# Side-chain choices for a minibinder against a Flavobacterium PepSY domain

The site on this PepSY domain-containing protein from Flavobacterium poses a problem of mixed chemistry. Its strands and flanking loops expose lysines and arginines among tyrosines, isoleucines and small polar groups, so a binder has to cover nonpolar surface while accommodating the charges next to it.

Target sequence: MRKFDLKAFSKNKKNKNYYRYIKINDEGATIETYLIENKDSYQETIVYLNTPIKKRYMYDKYTLNIIKEISSFYDCIIGFRREYNEDGVLIVEIDNDAPYKFSWQNLVKKMKTEYDIDLMDKLDQIKNNNSVSYLSRNSQKMQYDIRIPCEFIPHGFPEERFEIDATTGEIITHIKNKEKIYPNANRD

Starting 68-residue minibinder: MINISSDPDFAFQTFLDYSLELLEARGLDFSDFEFFREGDVLIARNEEGIVLRKRLSEPPNNIRFERV

The predicted pose of the binder on its target:
Amino acid sequence: MRKFDLKAFSKNKKNKNYYRYIKINDEGATIETYLIENKDSYQETIVYLNTPIKKRYMYDKYTLNIIKEISSFYDCIIGFRREYNEDGVLIVEIDNDAPYKFSWQNLVKKMKTEYDIDLMDKLDQIKNNNSVSYLSRNSQKMQYDIRIPCEFIPHGFPEERFEIDATTGEIITHIKNKEKIYPNANRD
Amino acid sequence: MINISSDPDFAFQTFLDYSLELLEARGLDFSDFEFFREGDVLIARNEEGIVLRKRLSEPPNNIRFERV
């Protein structure tokens, strides 16, 4: 059963309500961990550095037992959401990927292949000036929404946007430089 | 319509993360802020009249910074 390490948090946070640190985990990945005290809970967020992958854990403030965990890819909840009762027993397990036939992994492949945008490598995005500021999906529209801002173009120059069908992987909308891009339909 | 997340705990945790970075960039202490939800709006405020607001329906980086 996963528990929040309150003793270590209290020692390391000094006079703040949060603490963060970087380490190399058991699998050799460099992670940054954020620990935050809220009104009714503690939050632990593990960021896989230079990637869009995060793992989040929420702990009951009094029992210190895990009550919820989720993983994310940018602003998409991915994989399994798990919730636990007061005794730390698993009571909810939901596959957040199930509604989306065109998976987020398929999206990673598509964007790299068709647009040379590596969604999994934020350093590469910075180097190539195509940093993704926002990527989400939702089951109401069944679409992925990707946004790449242009930080140095003033006065509302539009971000590049992709809306991609989360079932088929087809481009529904592509807007760049205030112009709507039609996927291959207008090419000879 | 943008449906960023249907999980309010994820949205709140994300607001904390973005607010921490935003406040640090402005030289403000995250620990001075009270974080809470009023309906469909996530709010952070301190004693000096600084307010951060983020609507649940909007992207996580769309945080409005106000001095009252």

All structures and binding outcomes here are computed, not measured.

The starting binder lays its first helix across the target's strands, with further contacts from the loops on either side and from its Pro59 and Pro60. Each mutant is made from, and compared with, the template, meaning the best design up to that point.

## F12L/D29K

Predicted affinity falls with F12L/D29K. Binder Leu12 rests against target Ile36 and Asn38, where phenylalanine only grazed Asn38, but the pose shifts and binder Phe30 leaves Ile36. Lysine at position 29 also gives up the salt bridge to target Lys16, a plausible cost that cannot be separated from the other substitution.

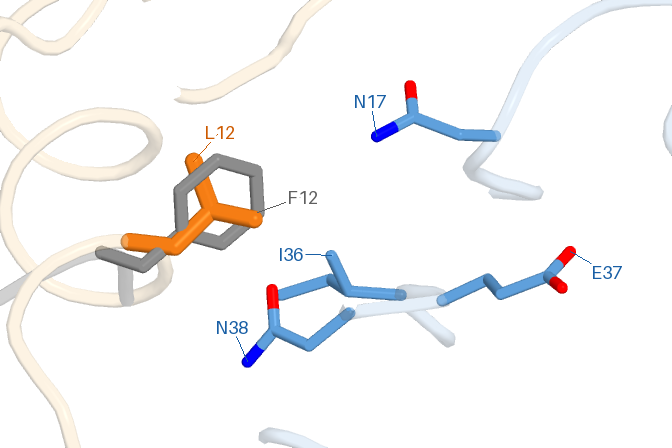
F12L near target Ile36 and Asn38, with the old binder overlaid on the new pose, the old side chain in gray, the new in orange and target residues in blue. The close-ups each come from a single predicted structure, whose polar contacts are dashed; the text follows the consensus of the predictions, so the two can differ.

## I4L/D7G

The I4L/D7G mutant is expected to be a weaker binder. Leucine does not keep binder Ile4's contacts with target Asp75 and Tyr134, and glycine removes the carboxylate that paired with target Lys68 and Arg81. The binder shifts, also breaking the salt bridges of its Asp9 and Asp29. Either substitution could be responsible.

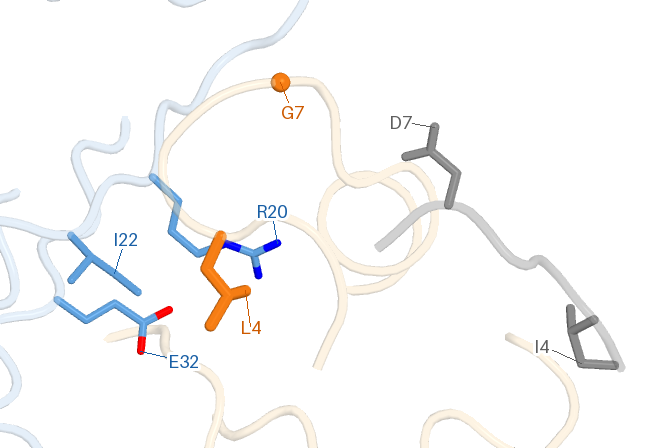
I4L/D7G with target Arg20, Ile22 and Glu32, the old binder overlaid on the new pose.

## Q13K/L20I

With Q13K/L20I, predicted affinity is far lower. In the template, binder Gln13 lies against target Gln43 and Arg56, and binder Leu20 against target Tyr18 and Tyr34. The mutant cannot be placed reliably, so repulsion between the new lysine and Arg56 is only a hypothesis.

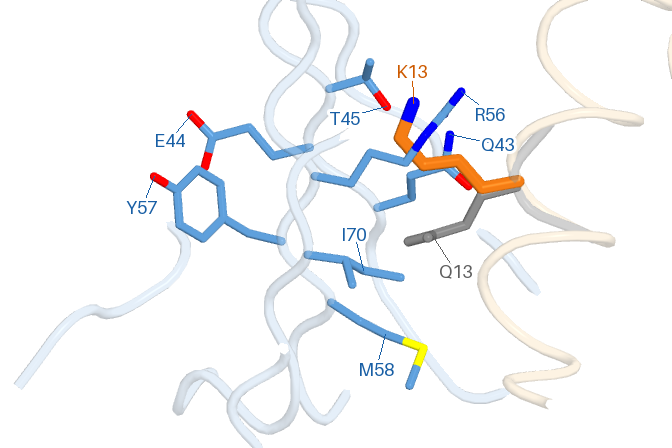
Q13K near target Gln43, Arg56 and Met58, with the mutant overlaid on the earlier pose.

## I4K/F12S

I4K/F12S is predicted to be very harmful. Two nonpolar side chains become polar, one formerly against target Asp75 and Tyr134 and the other just reaching target Asn38. No dependable bound arrangement emerges to show which loss matters.

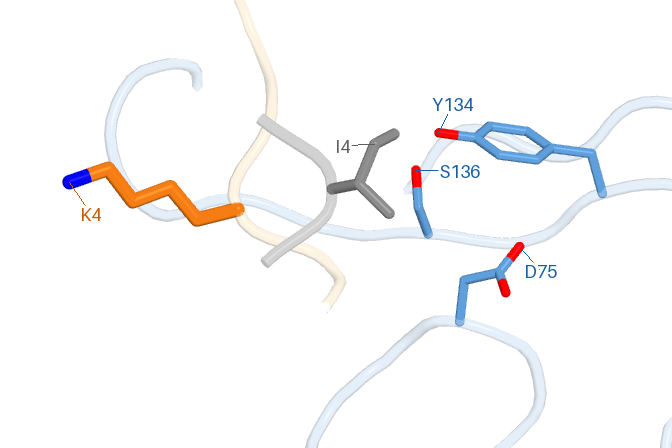
I4K beside target Asp75, Tyr134 and Ser136.

## Q13M

Predicted affinity rises with Q13M, and this mutant becomes the template. Methionine keeps glutamine's contacts with target Gln43 and Arg56 and adds a backbone hydrogen bond to Arg56. A flexible, less polar side chain may be cheaper to bury here and may help the helix settle.

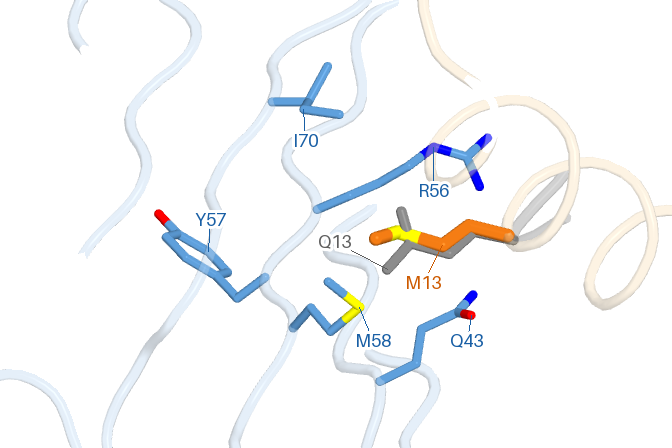
Q13M among target Gln43, Arg56, Met58 and Ile70.

## L16I

L16I lowers predicted affinity. Both isomers touch target Ile36, but binder Met13 loses its backbone hydrogen bond to target Arg56. Isoleucine branches close to the backbone, which may disturb how the helix sits.

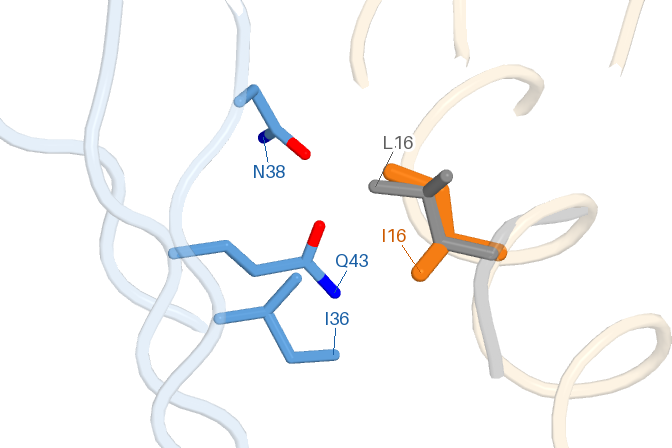
L16I next to target Ile36, Asn38 and Gln43.

## I2R

I2R is predicted to be harmless, with no gain, and is not carried forward. Binder Ile2 only brushes target Asn138 and Gln140, and arginine finds no lasting partner. The backbone bond from binder Met13 disappears here too, so its loss alone is a doubtful explanation for L16I.

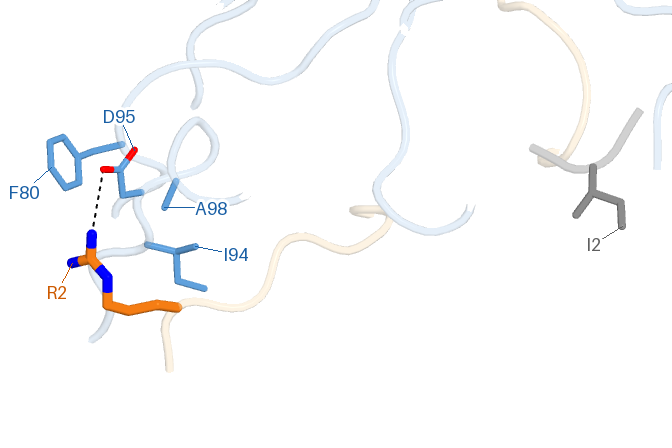
I2R with target Phe80, Ile94 and Asp95, the old binder overlaid on the new pose.

## I4V/D29K

Predicted affinity is lower for I4V/D29K. Binder Ile4 has no persistent contact in this template, and valine only skims target Ile77. The clearer change is at position 29, where a like charge replaces the partner of target Lys16. Both mutants carrying D29K fare worse, which implicates that salt bridge without isolating it.

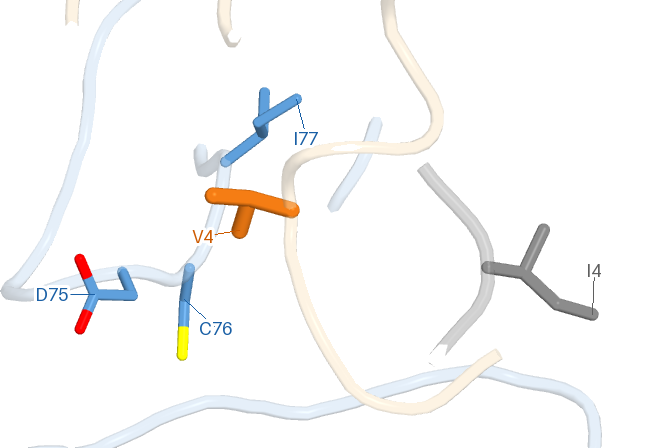
I4V near target Asp75, Cys76 and Ile77, with the old binder overlaid on the new pose.

## M13L/P60D

Predicted affinity falls steeply with M13L/P60D. In a shifted pose, binder Leu13 trades target Arg56 for Met58 and directs its backbone bond to target Gln43. Binder Pro60 had covered target Asp75 and Tyr134, whereas aspartate loses the tyrosine and hovers near another acid. That mismatch may contribute, although neither substitution is tested alone.

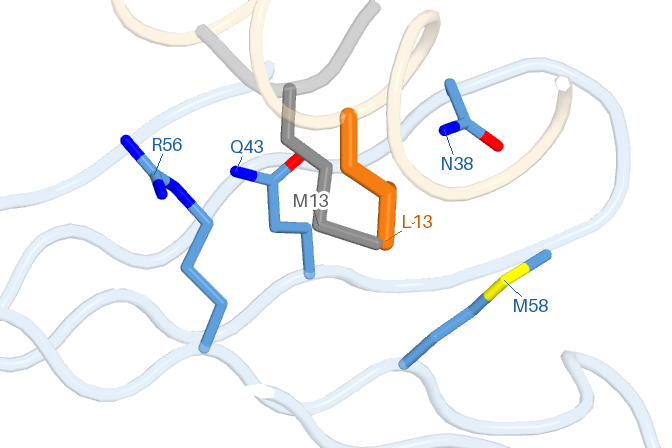
M13L among target Asn38, Gln43, Arg56 and Met58.

## I2D/M13H

The I2D/M13H mutant is expected to be a stronger binder and takes over as the template. The pose shifts and the binder's N-terminal loop engages. Its Asp2 pairs backbone to backbone with target Ile77 and hydrogen-bonds to target Tyr100, while its Asn3 and Ile4 gain contacts nearby. Binder His13 meets target Gln43 and Met58 much as leucine did, so those contacts alone seem unlikely to explain the gain.

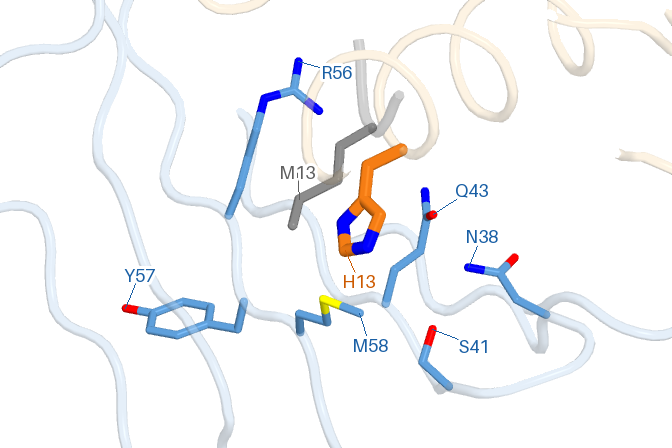
M13H with target Gln43, Arg56 and Met58.

## L16Q/D17V

L16Q/D17V is predicted to be helpful, and both substitutions are carried forward. Binder Gln16 retains leucine's contact with target Ile36 and adds hydrogen bonds to target Asn38 and Gln43. At position 17, valine gives up a salt bridge to target Arg56 and hydrogen bonds to target Gln43 and Thr45, and instead sits against target Tyr34 and Thr45.

Swapping the polar and nonpolar positions seems to suit the surface beneath, with an amide facing amides and methyl groups facing an aromatic ring. The credit belongs to the pair.

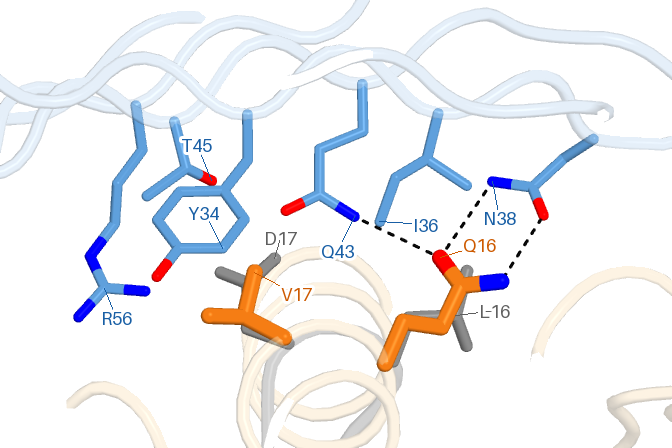
L16Q/D17V beside target Tyr34, Ile36, Asn38, Gln43, Thr45 and Arg56.

## D7L/D9L

With D7L/D9L, predicted affinity drops. The leucines touch target Ile77 and Met58 respectively, but position 7 loses its salt bridges to target Lys68 and Arg81, and position 9 its bridge to Lys68. Nonpolar contact apparently does not replace charge pairing on this basic patch.

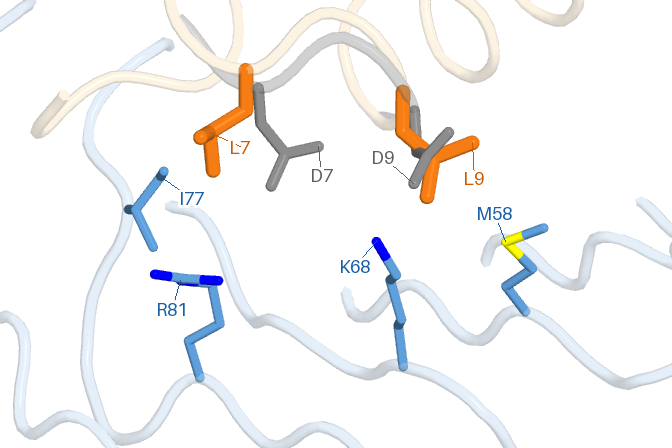
D7L/D9L with target Met58, Lys68, Ile77 and Arg81.

## D2I

The reversion D2I is predicted to be harmful. Isoleucine preserves the backbone pairing with target Ile77 and leans on target Tyr100, but cannot make aspartate's hydrogen bonds to Tyr100 and to the side chain and backbone of target Ser139. This single substitution shows that binder Asp2 matters to the prediction, probably through those bonds.

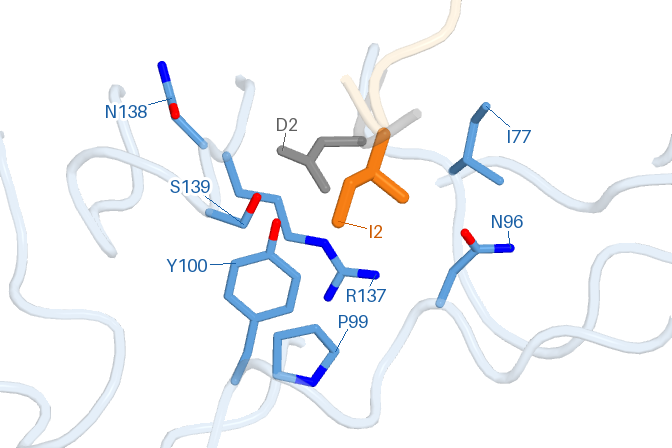
D2I near target Ile77, Tyr100 and Ser139.

## F12M/E24F

F12M/E24F gives a lower predicted affinity. Position 12 loses only a glancing contact with target Asn38. Binder Glu24 had a hydrogen bond to target Tyr18 and a salt bridge to target Arg20, while phenylalanine scarcely reaches the arginine, making this the likelier source of the loss.

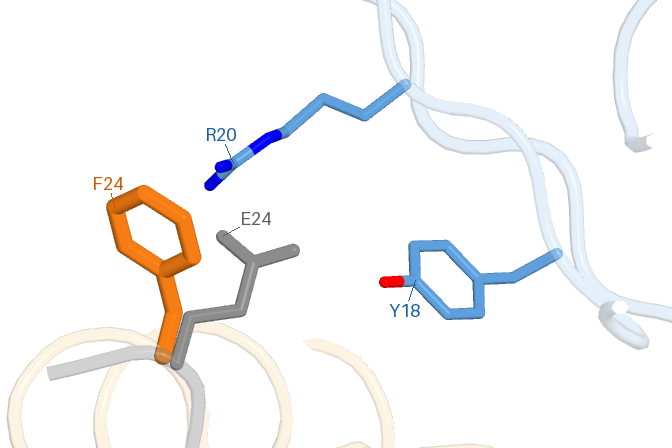
E24F beside target Tyr18 and Arg20.

## F30T/P59V

The F30T/P59V mutant is expected to be a much weaker binder. Binder Phe30 spans target Asn17, Tyr18 and Ile36, but the smaller threonine reaches only Tyr18, albeit with a hydrogen bond. Valine loses proline's contact with target Tyr134. The pose shifts and binder Asp2 loses its backbone pairing, suggesting that one or both original residues help hold the binder in place.

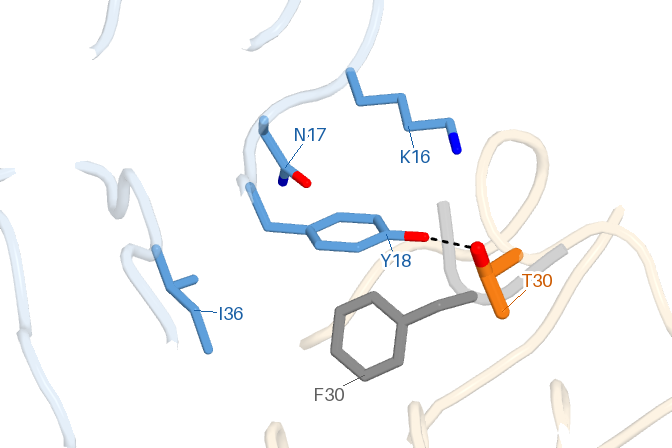
F30T with target Lys16, Asn17, Tyr18 and Ile36.

## Q16G/L20F

Predicted affinity falls sharply for Q16G/L20F. Glycine removes the side chain that engaged target Ile36, Asn38 and Gln43, and it tends to destabilize helices. As the pose shifts, binder Phe20 lies against target Arg20 instead of leucine's two tyrosine partners. A looser helix and excess bulk could both contribute.

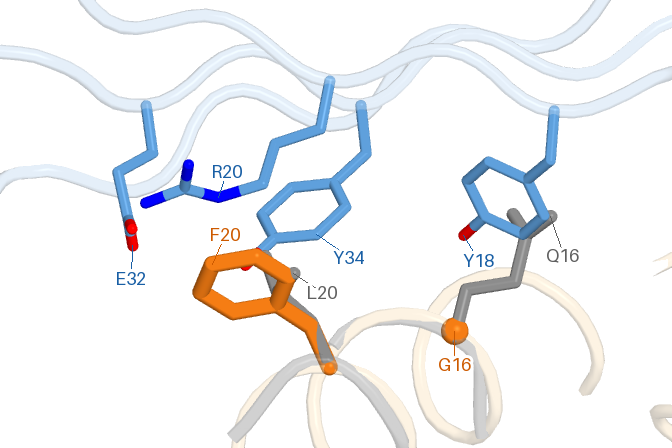
Q16G/L20F near target Tyr18, Arg20 and Tyr34, with the old binder overlaid on the new pose.

## F10H/F12Y

F10H/F12Y is predicted to be severely harmful. Binder Phe10 contacts target Arg56, Lys68, Glu69 and Ile70, and histidine retains only Ile70. Tyrosine at position 12 remains as peripheral as phenylalanine was, so the smaller, more polar ring at position 10 is the more probable cause.

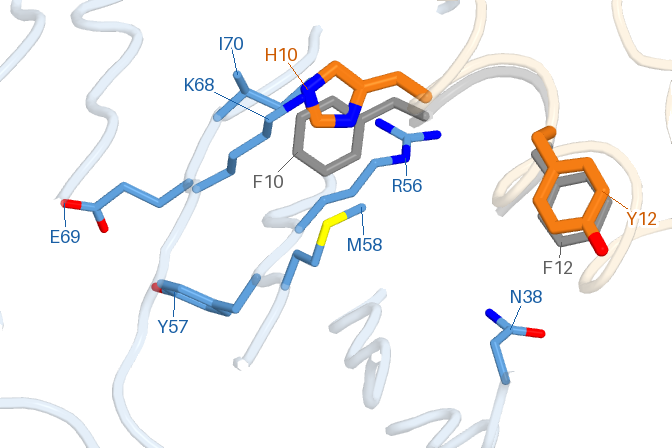
F10H/F12Y with target Asn38, Arg56, Lys68, Glu69 and Ile70.

## L20I/P60Q

Predicted affinity is essentially unchanged by L20I/P60Q, and the template stays. Binder Ile20 keeps target Tyr18 and Tyr34 and adds Arg20 and Ile36. Binder Gln60 exchanges contact with target Tyr134 for hydrogen bonds to target Asp75 and the backbone of target Tyr74. The added contacts bring no net benefit. Tolerance of isoleucine here points toward lysine as the problem in Q13K/L20I, though the templates differ.

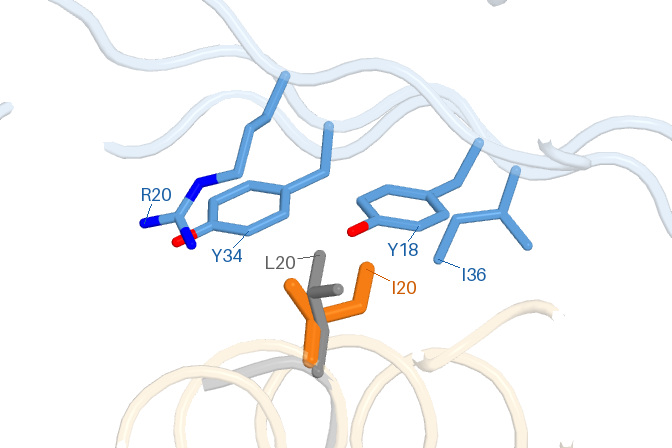
L20I among target Tyr18, Arg20, Tyr34 and Ile36.

## I2D/Q13H/L16Q/D17V

The best design overall is the template established by L16Q/D17V. It carries I2D/Q13H/L16Q/D17V relative to the start, its predicted affinity is far higher, and its interface is modelled with confidence.

Final sequence: MDNISSDPDFAFHTFQVYSLELLEARGLDFSDFEFFREGDVLIARNEEGIVLRKRLSEPPNNIRFERV

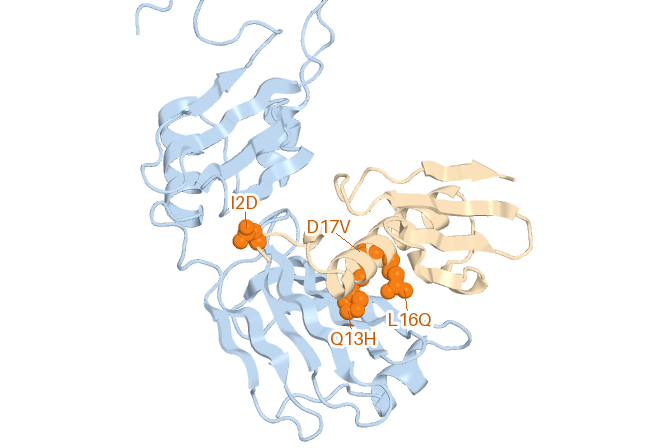
The final complex, with the target in pale blue, the binder in pale orange and side chains that differ from the start as orange spheres.

## What the predictions favor

Along the binder's helix, the predictions favor phenylalanine at 10 against target Ile70 and its neighbors, an amide at 16 toward target Asn38 and Gln43, and a small nonpolar group at 17 over target Tyr34 and Thr45. The last two are supported only as a pair. Position 20 appears to accept leucine or isoleucine against target Tyr18 and Tyr34. At 13, methionine outperforms glutamine, while histidine is supported only together with binder Asp2.

Around these positions, the favored design places acids beside polar and basic partners: binder Asp2 at target Tyr100 and Ser139, binder Asp7 and Asp9 at the patch formed by target Lys68 and Arg81, binder Glu24 at target Arg20, and binder Asp29 at target Lys16. Of these, only Asp2 is tested alone. The binder's loops add nonpolar contact through its Ile4, Phe30 and Pro59.

The predictions argue against stripping those acids or shrinking the rings at 10 and 30. They also disfavor mutants with lysine at 4, 13 or 29, glycine at 16, phenylalanine at 20 or aspartate at 60, all on evidence from paired substitutions, and isoleucine at 16 is worse than leucine on its own. A salt bridge is not always worth keeping, however: the favored design gives up the one to target Arg56 as part of a polar and nonpolar exchange on the helix.